Designing a minibinder for a Streptomyces TOBE domain protein

The target is a TOBE domain-containing protein from an unclassified Streptomyces, and the sequence used may be just one domain of it. The site is a surface of strands and loops, where small or nonpolar residues such as G31, P81, G82, A101 and P124 are bordered by the charged R28, D30 and R79.

Target sequence: MSLSIRNQLPGTVTAVTTGEAMATVKVRLDGGQDVTAAITVDAVKELGLADGSAVRALVKSTEVALATGPVEGLSIRNRLPGTVTGIATGAAMASVKVSVAGGELTAAITKDAVEALGLADGSPVVALIKATEISLAAA

Starting binder, 87 residues: DDANRPQRIVIRQLSDDRVNGALYLREGDRWRPLMKLPNNKRAMRKFFPMYLDQQRRRGVPAERAEDLVRRAKAALDRGEDFDGPSR

In silico complex, binder last:
Amino acid sequence: MSLSIRNQLPGTVTAVTTGEAMATVKVRLDGGQDVTAAITVDAVKELGLADGSAVRALVKSTEVALATGPVEGLSIRNRLPGTVTGIATGAAMASVKVSVAGGELTAAITKDAVEALGLADGSPVVALIKATEISLAAA
Amino acid sequence: DDANRPQRIVIRQLSDDRVNGALYLREGDRWRPLMKLPNNKRAMRKFFPMYLDQQRRRGVPAERAEDLVRRAKAALDRGEDFDGPSR
């Protein structure tokens, strides 16, 4: 079981909004879903990100949360519906594979969370990822 | 490509409570596999509200997404296979 997996989702930049130190970058994933990344303005400049840029959205498995059912009232920007396709359980942690539109995600969550949510192969979930926890790389 | 491209839900009956489901996206003249759907009837019914919420966030007209889900649910309730694009 690997808990250090870095998820990669290919997509295209659709908007960049720059502030003084930070920028938000909207990415249309290949599956048609949108995600927002909050990265430094320096990163935007170094990668040359603009509308139309091909990118990969990167997120550590430990930074992917899972919910069962529709979610409301959260500041978390990225909400990707999916289906559990595998669970590997260790002593304290579990690695949960989730099919989402545009790819597959691995979430590293506690064994207690798997049990509390009643997760099994085939379970419907929503993957939750904060905008500040998505990195971008050039495709 | 267009965020409102048609989607297609395919559900195959495997046993009394087990199904095999997939979601597809229209790409040109082909259907591209988009994601795996839940593998049993109860889980599939729980997924549909999540799907509708995601379609609303993408700006898909509510009646289009609701029509597709209604037809898929009806087939699921009757124990029938389903293969339907959004309209």

All structures and outcomes here are model predictions, and none has been checked by experiment.

The binder starts with two main contact elements. Its third strand, including L34, M35 and K36, runs along target residues 99 to 102. Its first helix rests A43, F47 and M50 around target P124 and extends toward target Q33 and R79. Each variant is compared with the parent sequence, meaning the best design so far. Mutations always refer to the binder.

D1M+M35F+K46I sharply reduces predicted binding, and the model cannot place the binder reliably. In the parent, D1 and K46 only graze the target, while M35 lies against target G82, V100 and A101. A rigid ring may fit there less well than flexible methionine, though the three mutations cannot be separated.

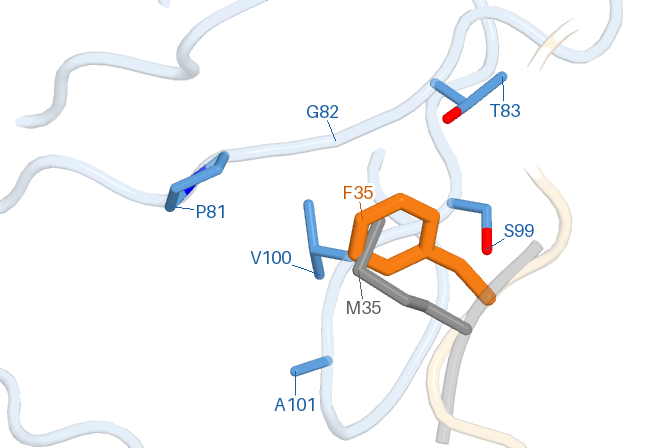
M35F laid onto the parent's pose near target G82, V100 and A101, with the old side chain gray, the new one orange and target residues blue. The close-ups each come from a single predicted structure, whose polar contacts are dashed; the text goes by what most predictions agree on, which may be fewer bonds.

L25S+L34N+L37Y comes out far behind in the prediction, with no dependable binding arrangement. L25 and L37 are marginal contacts, but L34 touches target G31 and A101 and hydrogen bonds to G102, backbone to backbone. Making it polar plausibly weakens this small nonpolar contact.

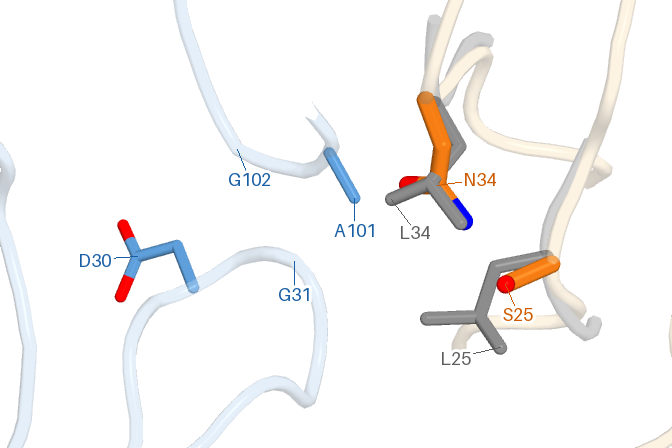
L34N and L25S laid onto the parent's pose beside target D30, G31, A101 and G102.

With Q13E+K46R+R58S, predicted affinity increases greatly. Position 13 has no lasting target contact before or after. Where K46 brushed target P124, R46 rests against it and hydrogen bonds to the backbone of target T68. Position 58 trades a hydrogen bond to the target G32 backbone for one between its own backbone and target R28. Binder M35 also gains contact with target S99, while Q54 loses its hydrogen bond to target Q33. Arginine's reach at 46 and less positive charge near target R28 could both contribute, but neither is tested alone. All three mutations enter the parent sequence.

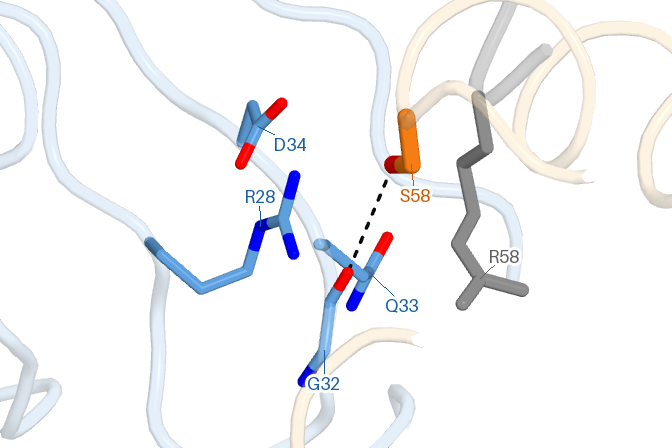
R58S with target R28, G32, Q33 and D34.

F47E+D53S+R57H is expected to hurt badly and yields no trustworthy complex. D53 and R57 sit by target R79, while F47 covers target P81, G82 and P124. A carboxylate on that nonpolar patch is the likeliest problem, since it would lose water without gaining a partner.

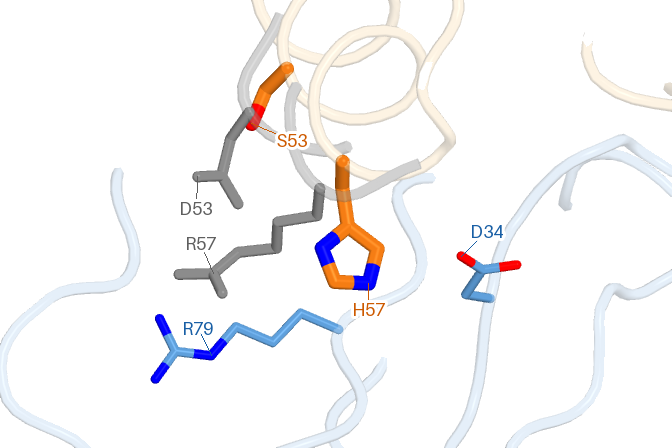
R57H and D53S near target D34 and R79.

For D53L alone, the predicted effect is strongly negative. Aspartate only skims target R79, whereas leucine contacts target E72. Binder L25 gains contact with target G31 and Q54 regains its bond to target Q33, but N39 and S58 lose hydrogen bonds to target D121 and R28. The negative charge may have been offsetting nearby arginines on both proteins.

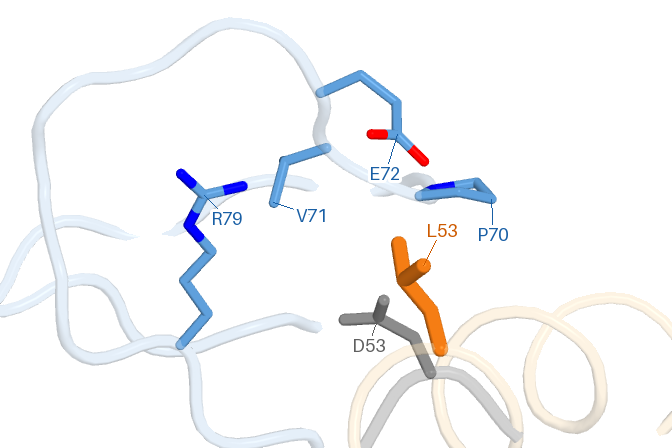
D53L among target P70, V71, E72 and R79.

N4Y+L34Y+M35L lowers predicted affinity steeply, leaving the binder's position uncertain. N4 has no stable contact, so suspicion falls on the third strand, which faces target residues 99 to 102. Tyrosine adds bulk and leucine adds a branch, and either might prevent the backbones from lying close.

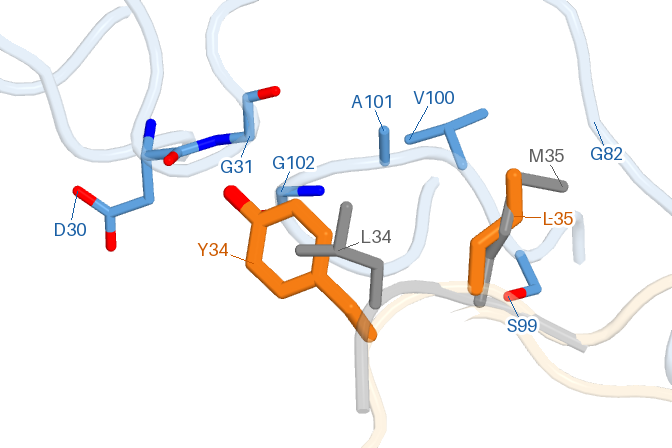
L34Y and M35L with target G31, G82, S99, V100, A101 and G102.

Predicted binding is much reduced by R57L. The parent's R57 lies against target R79 and near R77, an apparently unfavorable cluster of positive charges. Leucine removes that repulsion and keeps the R79 contact, and binder Q54 bonds to target Q33 again. These contacts do not explain the loss, and they show that like charges close together need not be a defect.

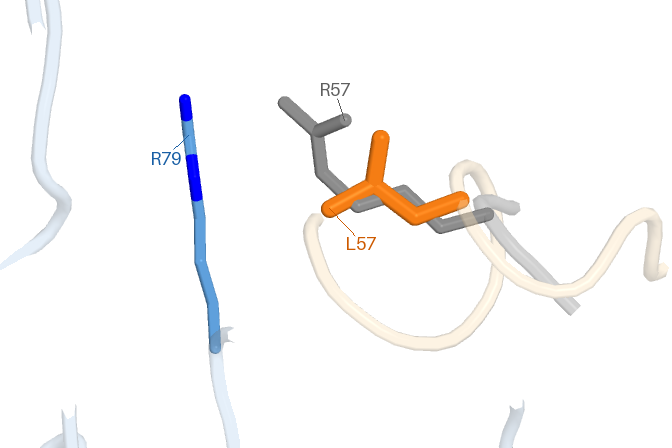
R57L next to target R79.

L34F+M35N+K36S falls well behind in the prediction, and no convincing pose emerges. K36 bonds to target T83 and S99 through its backbone, which serine could in principle also do. The ring at 34 and the polar side chain at 35, facing target V100 and A101, seem likelier causes.

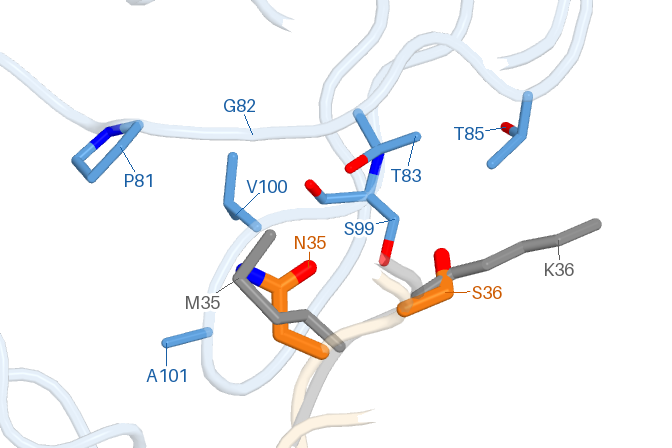
M35N and K36S laid onto the parent's pose near target T83, S99, V100 and A101.

M35Y+A43G+D53F has a large negative predicted effect, with the docking left unresolved. Each mutation has a possible cost. Tyrosine may crowd the space M35 fills, glycine removes the methyl group touching target P124 and tends to loosen helices, and phenylalanine removes the charge near target R79.

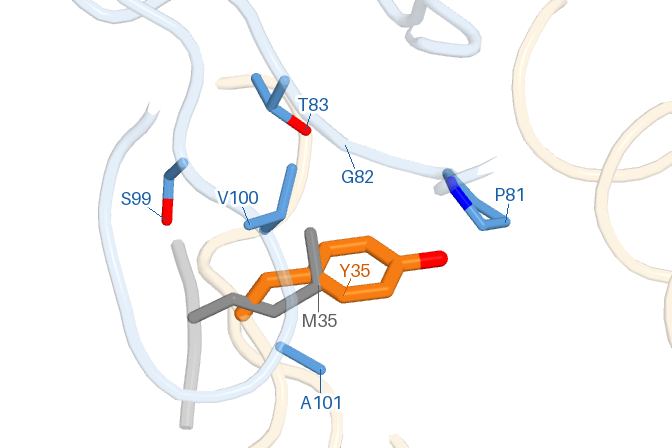
M35Y facing target P81, G82, S99, V100 and A101.

L34Y+N39L+R57Q is expected to hurt considerably, and the model finds no reliable placement. Besides enlarging the residue beside target A101, it removes the amide of N39, which sits by target G122 and bonds to the D121 backbone. It also gives up the arginine against target R79, so no single cause stands out.

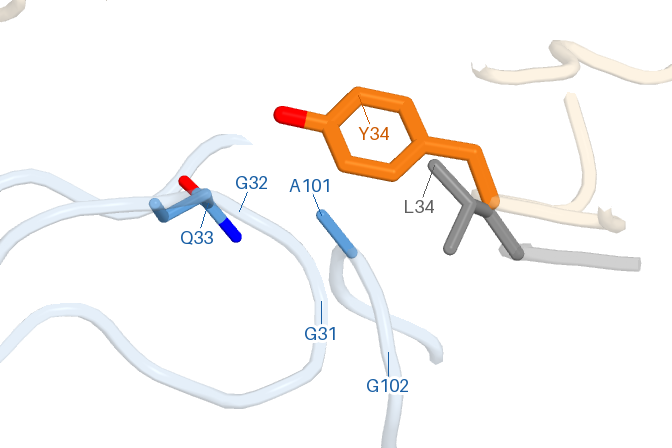
L34Y with target G31, G32, Q33, A101 and G102.

Predicted affinity decreases sharply for L34Y+R46H+Q54M, which also lacks a credible pose. Histidine may be too short to reach the target T68 backbone as R46 does, and methionine replaces a polar residue lying against target Q33 and P81. Tyrosine at 34 keeps appearing in poor variants, though always with other mutations.

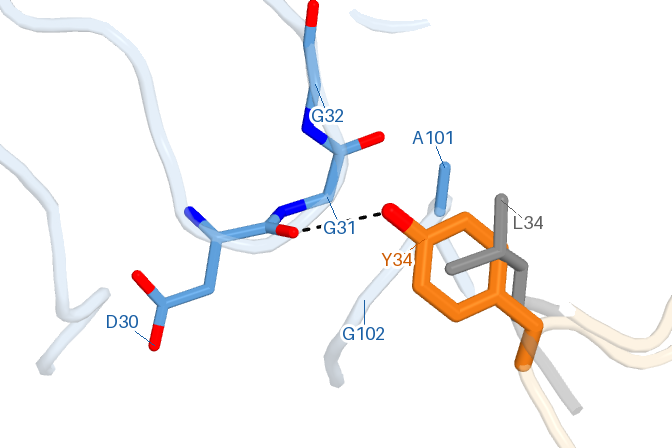
L34Y near target D30, G31, A101 and G102.

P38E by itself reduces predicted binding heavily, and the complex is no longer well defined. P38 sits in the loop between the third strand and first helix, touching target P124. Glutamate brings charge to a nonpolar contact and frees a backbone that proline restrains.

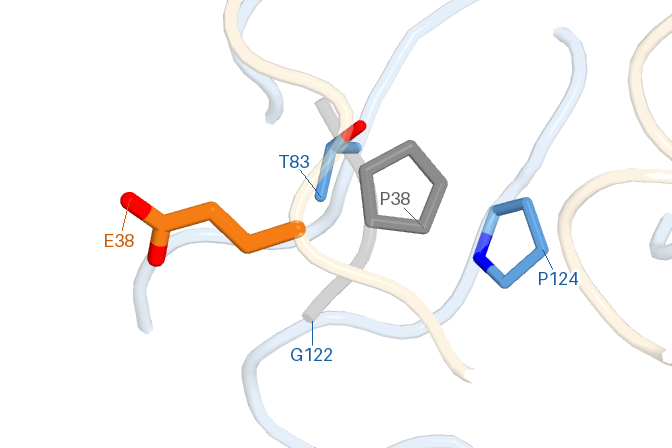
P38E beside target T83, G122 and P124.

P38L likewise comes out far behind in the prediction, without a settled pose. Leucine is nonpolar, so charge cannot account for both results at this position. Proline's compact shape against target P124, or its hold on the loop, is probably what matters.

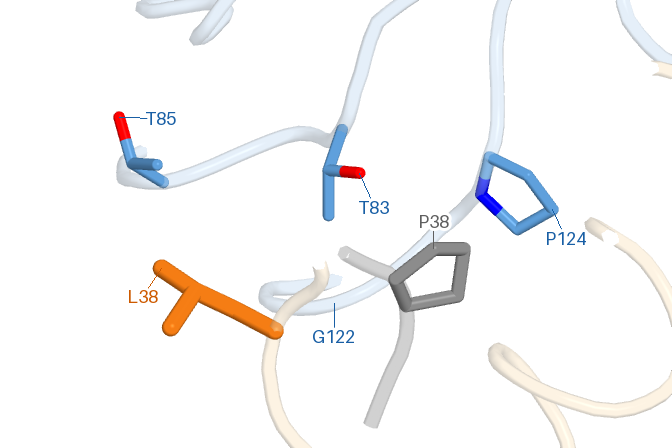
P38L beside target T83, T85, G122 and P124.

The predicted effect of P49D is also strongly negative. Proline only grazes target P70, and aspartate makes no lasting contact, yet distant contacts change. Binder R5 and R32 form salt bridges with target D30, and L25 touches it. Meanwhile R32 loses its bond to the D30 backbone, L34 loses its bond to target G102, and P38 leaves target P124. This proline may shape the helix and thereby set how the whole binder sits.

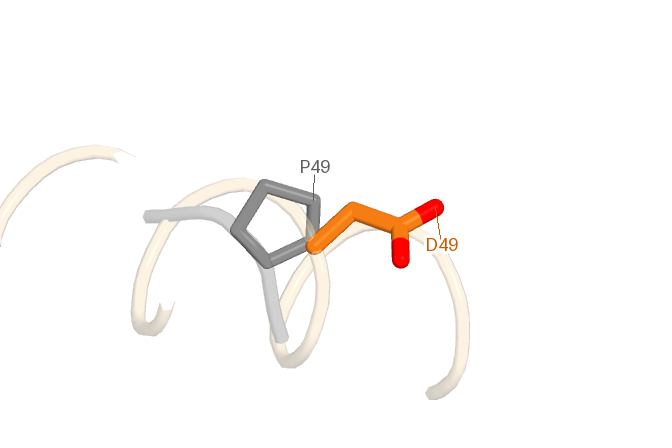
P49D, with the parent binder laid onto the variant's pose and no target residue close enough to be drawn.

With M35Y+R57H+S58T, predicted binding drops a long way and the binder's placement is doubtful. The aromatic ring at 35 again may not suit the surface at target V100 and A101. However, the variant also changes the contact with target R79 and adds a branch to the residue whose backbone bonds to target R28.

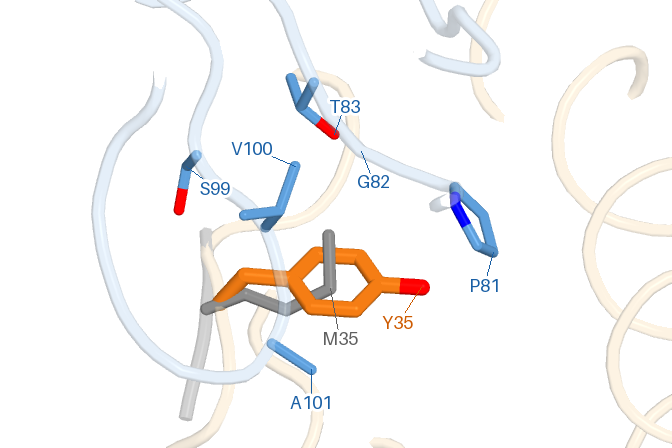
M35Y with target G82, T83, S99, V100 and A101.

A3R+L34M+P49E is expected to hurt a great deal. M34 keeps the parent's contacts with target A101 and G102 and adds G31. R3 and E49 turn faint contacts into closer ones with target R28 and P70, although R3 brings like charges together. Elsewhere, binder R32 loses its bond to the target D30 backbone, and N39 leaves target D121 and G122. As with P49D, losing the proline accompanies distant losses, though here it is not isolated.

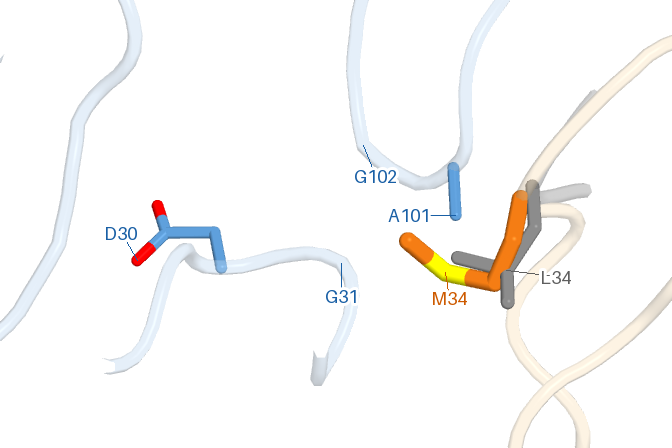
L34M near target D30, G31, A101 and G102.

R57K decreases predicted affinity, though less severely than R57L. Lysine still lies against target R79 and is no longer close to R77. The two single mutations suggest that a long, positive side chain suits this position. Arginine may do best because its flat guanidinium group can stack against another arginine.

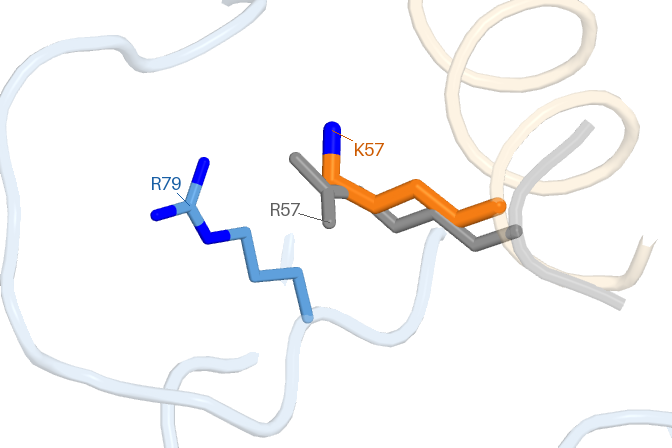
R57K next to target R79.

F47E on its own has a large negative predicted effect and leaves no reliable pose. This mutation is therefore enough to account for the earlier F47E+D53S+R57H result. Target P81, G82 and P124 offer a broad nonpolar surface that suits a phenyl ring and has no charge to pair with glutamate.

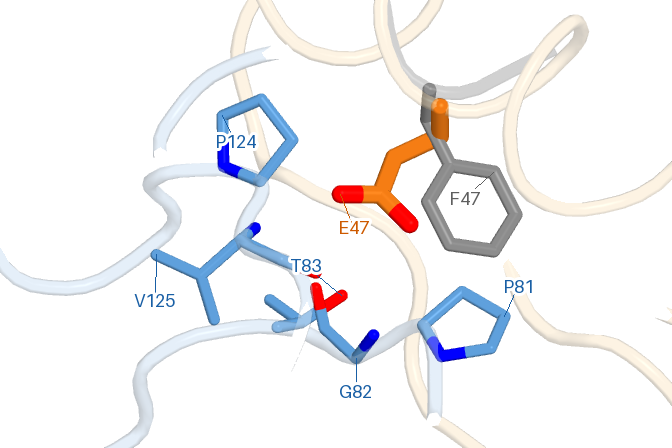
F47E laid onto the parent's pose over target P81, G82 and P124.

L34V improves predicted binding. Valine keeps the contact with target A101 and adds G31, which binder L25 now touches too. The backbone hydrogen bond to target G102 is lost, as is M35's contact with target G82. Valine is compact and favors strand geometry, so it may seat this region better, although the contacts alone do not make the gain obvious. The mutation is kept.

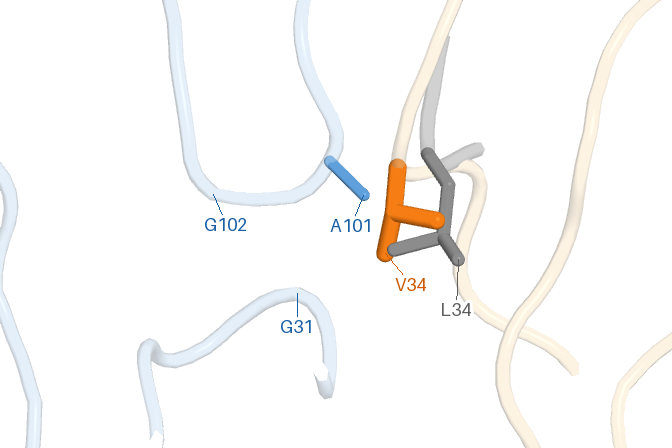
L34V with target G31, A101 and G102.

The best design overall carries Q13E+L34V+K46R+R58S. It comes out far ahead of the start in the prediction, and its interface is modelled with confidence.

Final binder sequence: DDANRPQRIVIRELSDDRVNGALYLREGDRWRPVMKLPNNKRAMRRFFPMYLDQQRRSGVPAERAEDLVRRAKAALDRGEDFDGPSR

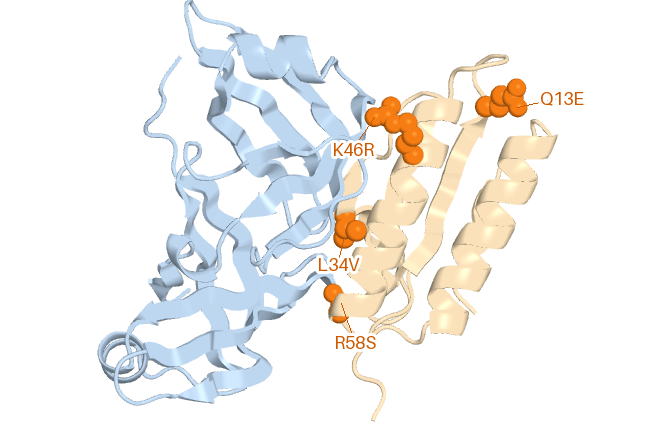
The final complex, with the target pale blue, the binder pale orange and side chains that differ from the start as orange spheres.

The predictions favor a binder that fits this target closely with both a strand and a helix. On the strand, they favor compact, nonpolar valine at 34 against target G31 and A101, flexible methionine at 35 over target S99, V100 and A101, and the K36 backbone bonding to target T83 and S99. Aromatic or polar replacements at 34 and 35 appear only in poor variants, though always with other mutations.

Around target P124, the interface rests on binder P38, A43, F47 and M50, with the clearest evidence for keeping proline at 38 and avoiding an acidic replacement for F47. At the edges, binder R5, R32, N39 and R46 hydrogen bond to the target backbone at D30, D121 and T68. Arginine at 46 and serine at 58 are favored as part of one combined change. Finally, the predictions favor keeping P49, D53 and R57, even though the first two hardly touch the target and the third faces a like charge.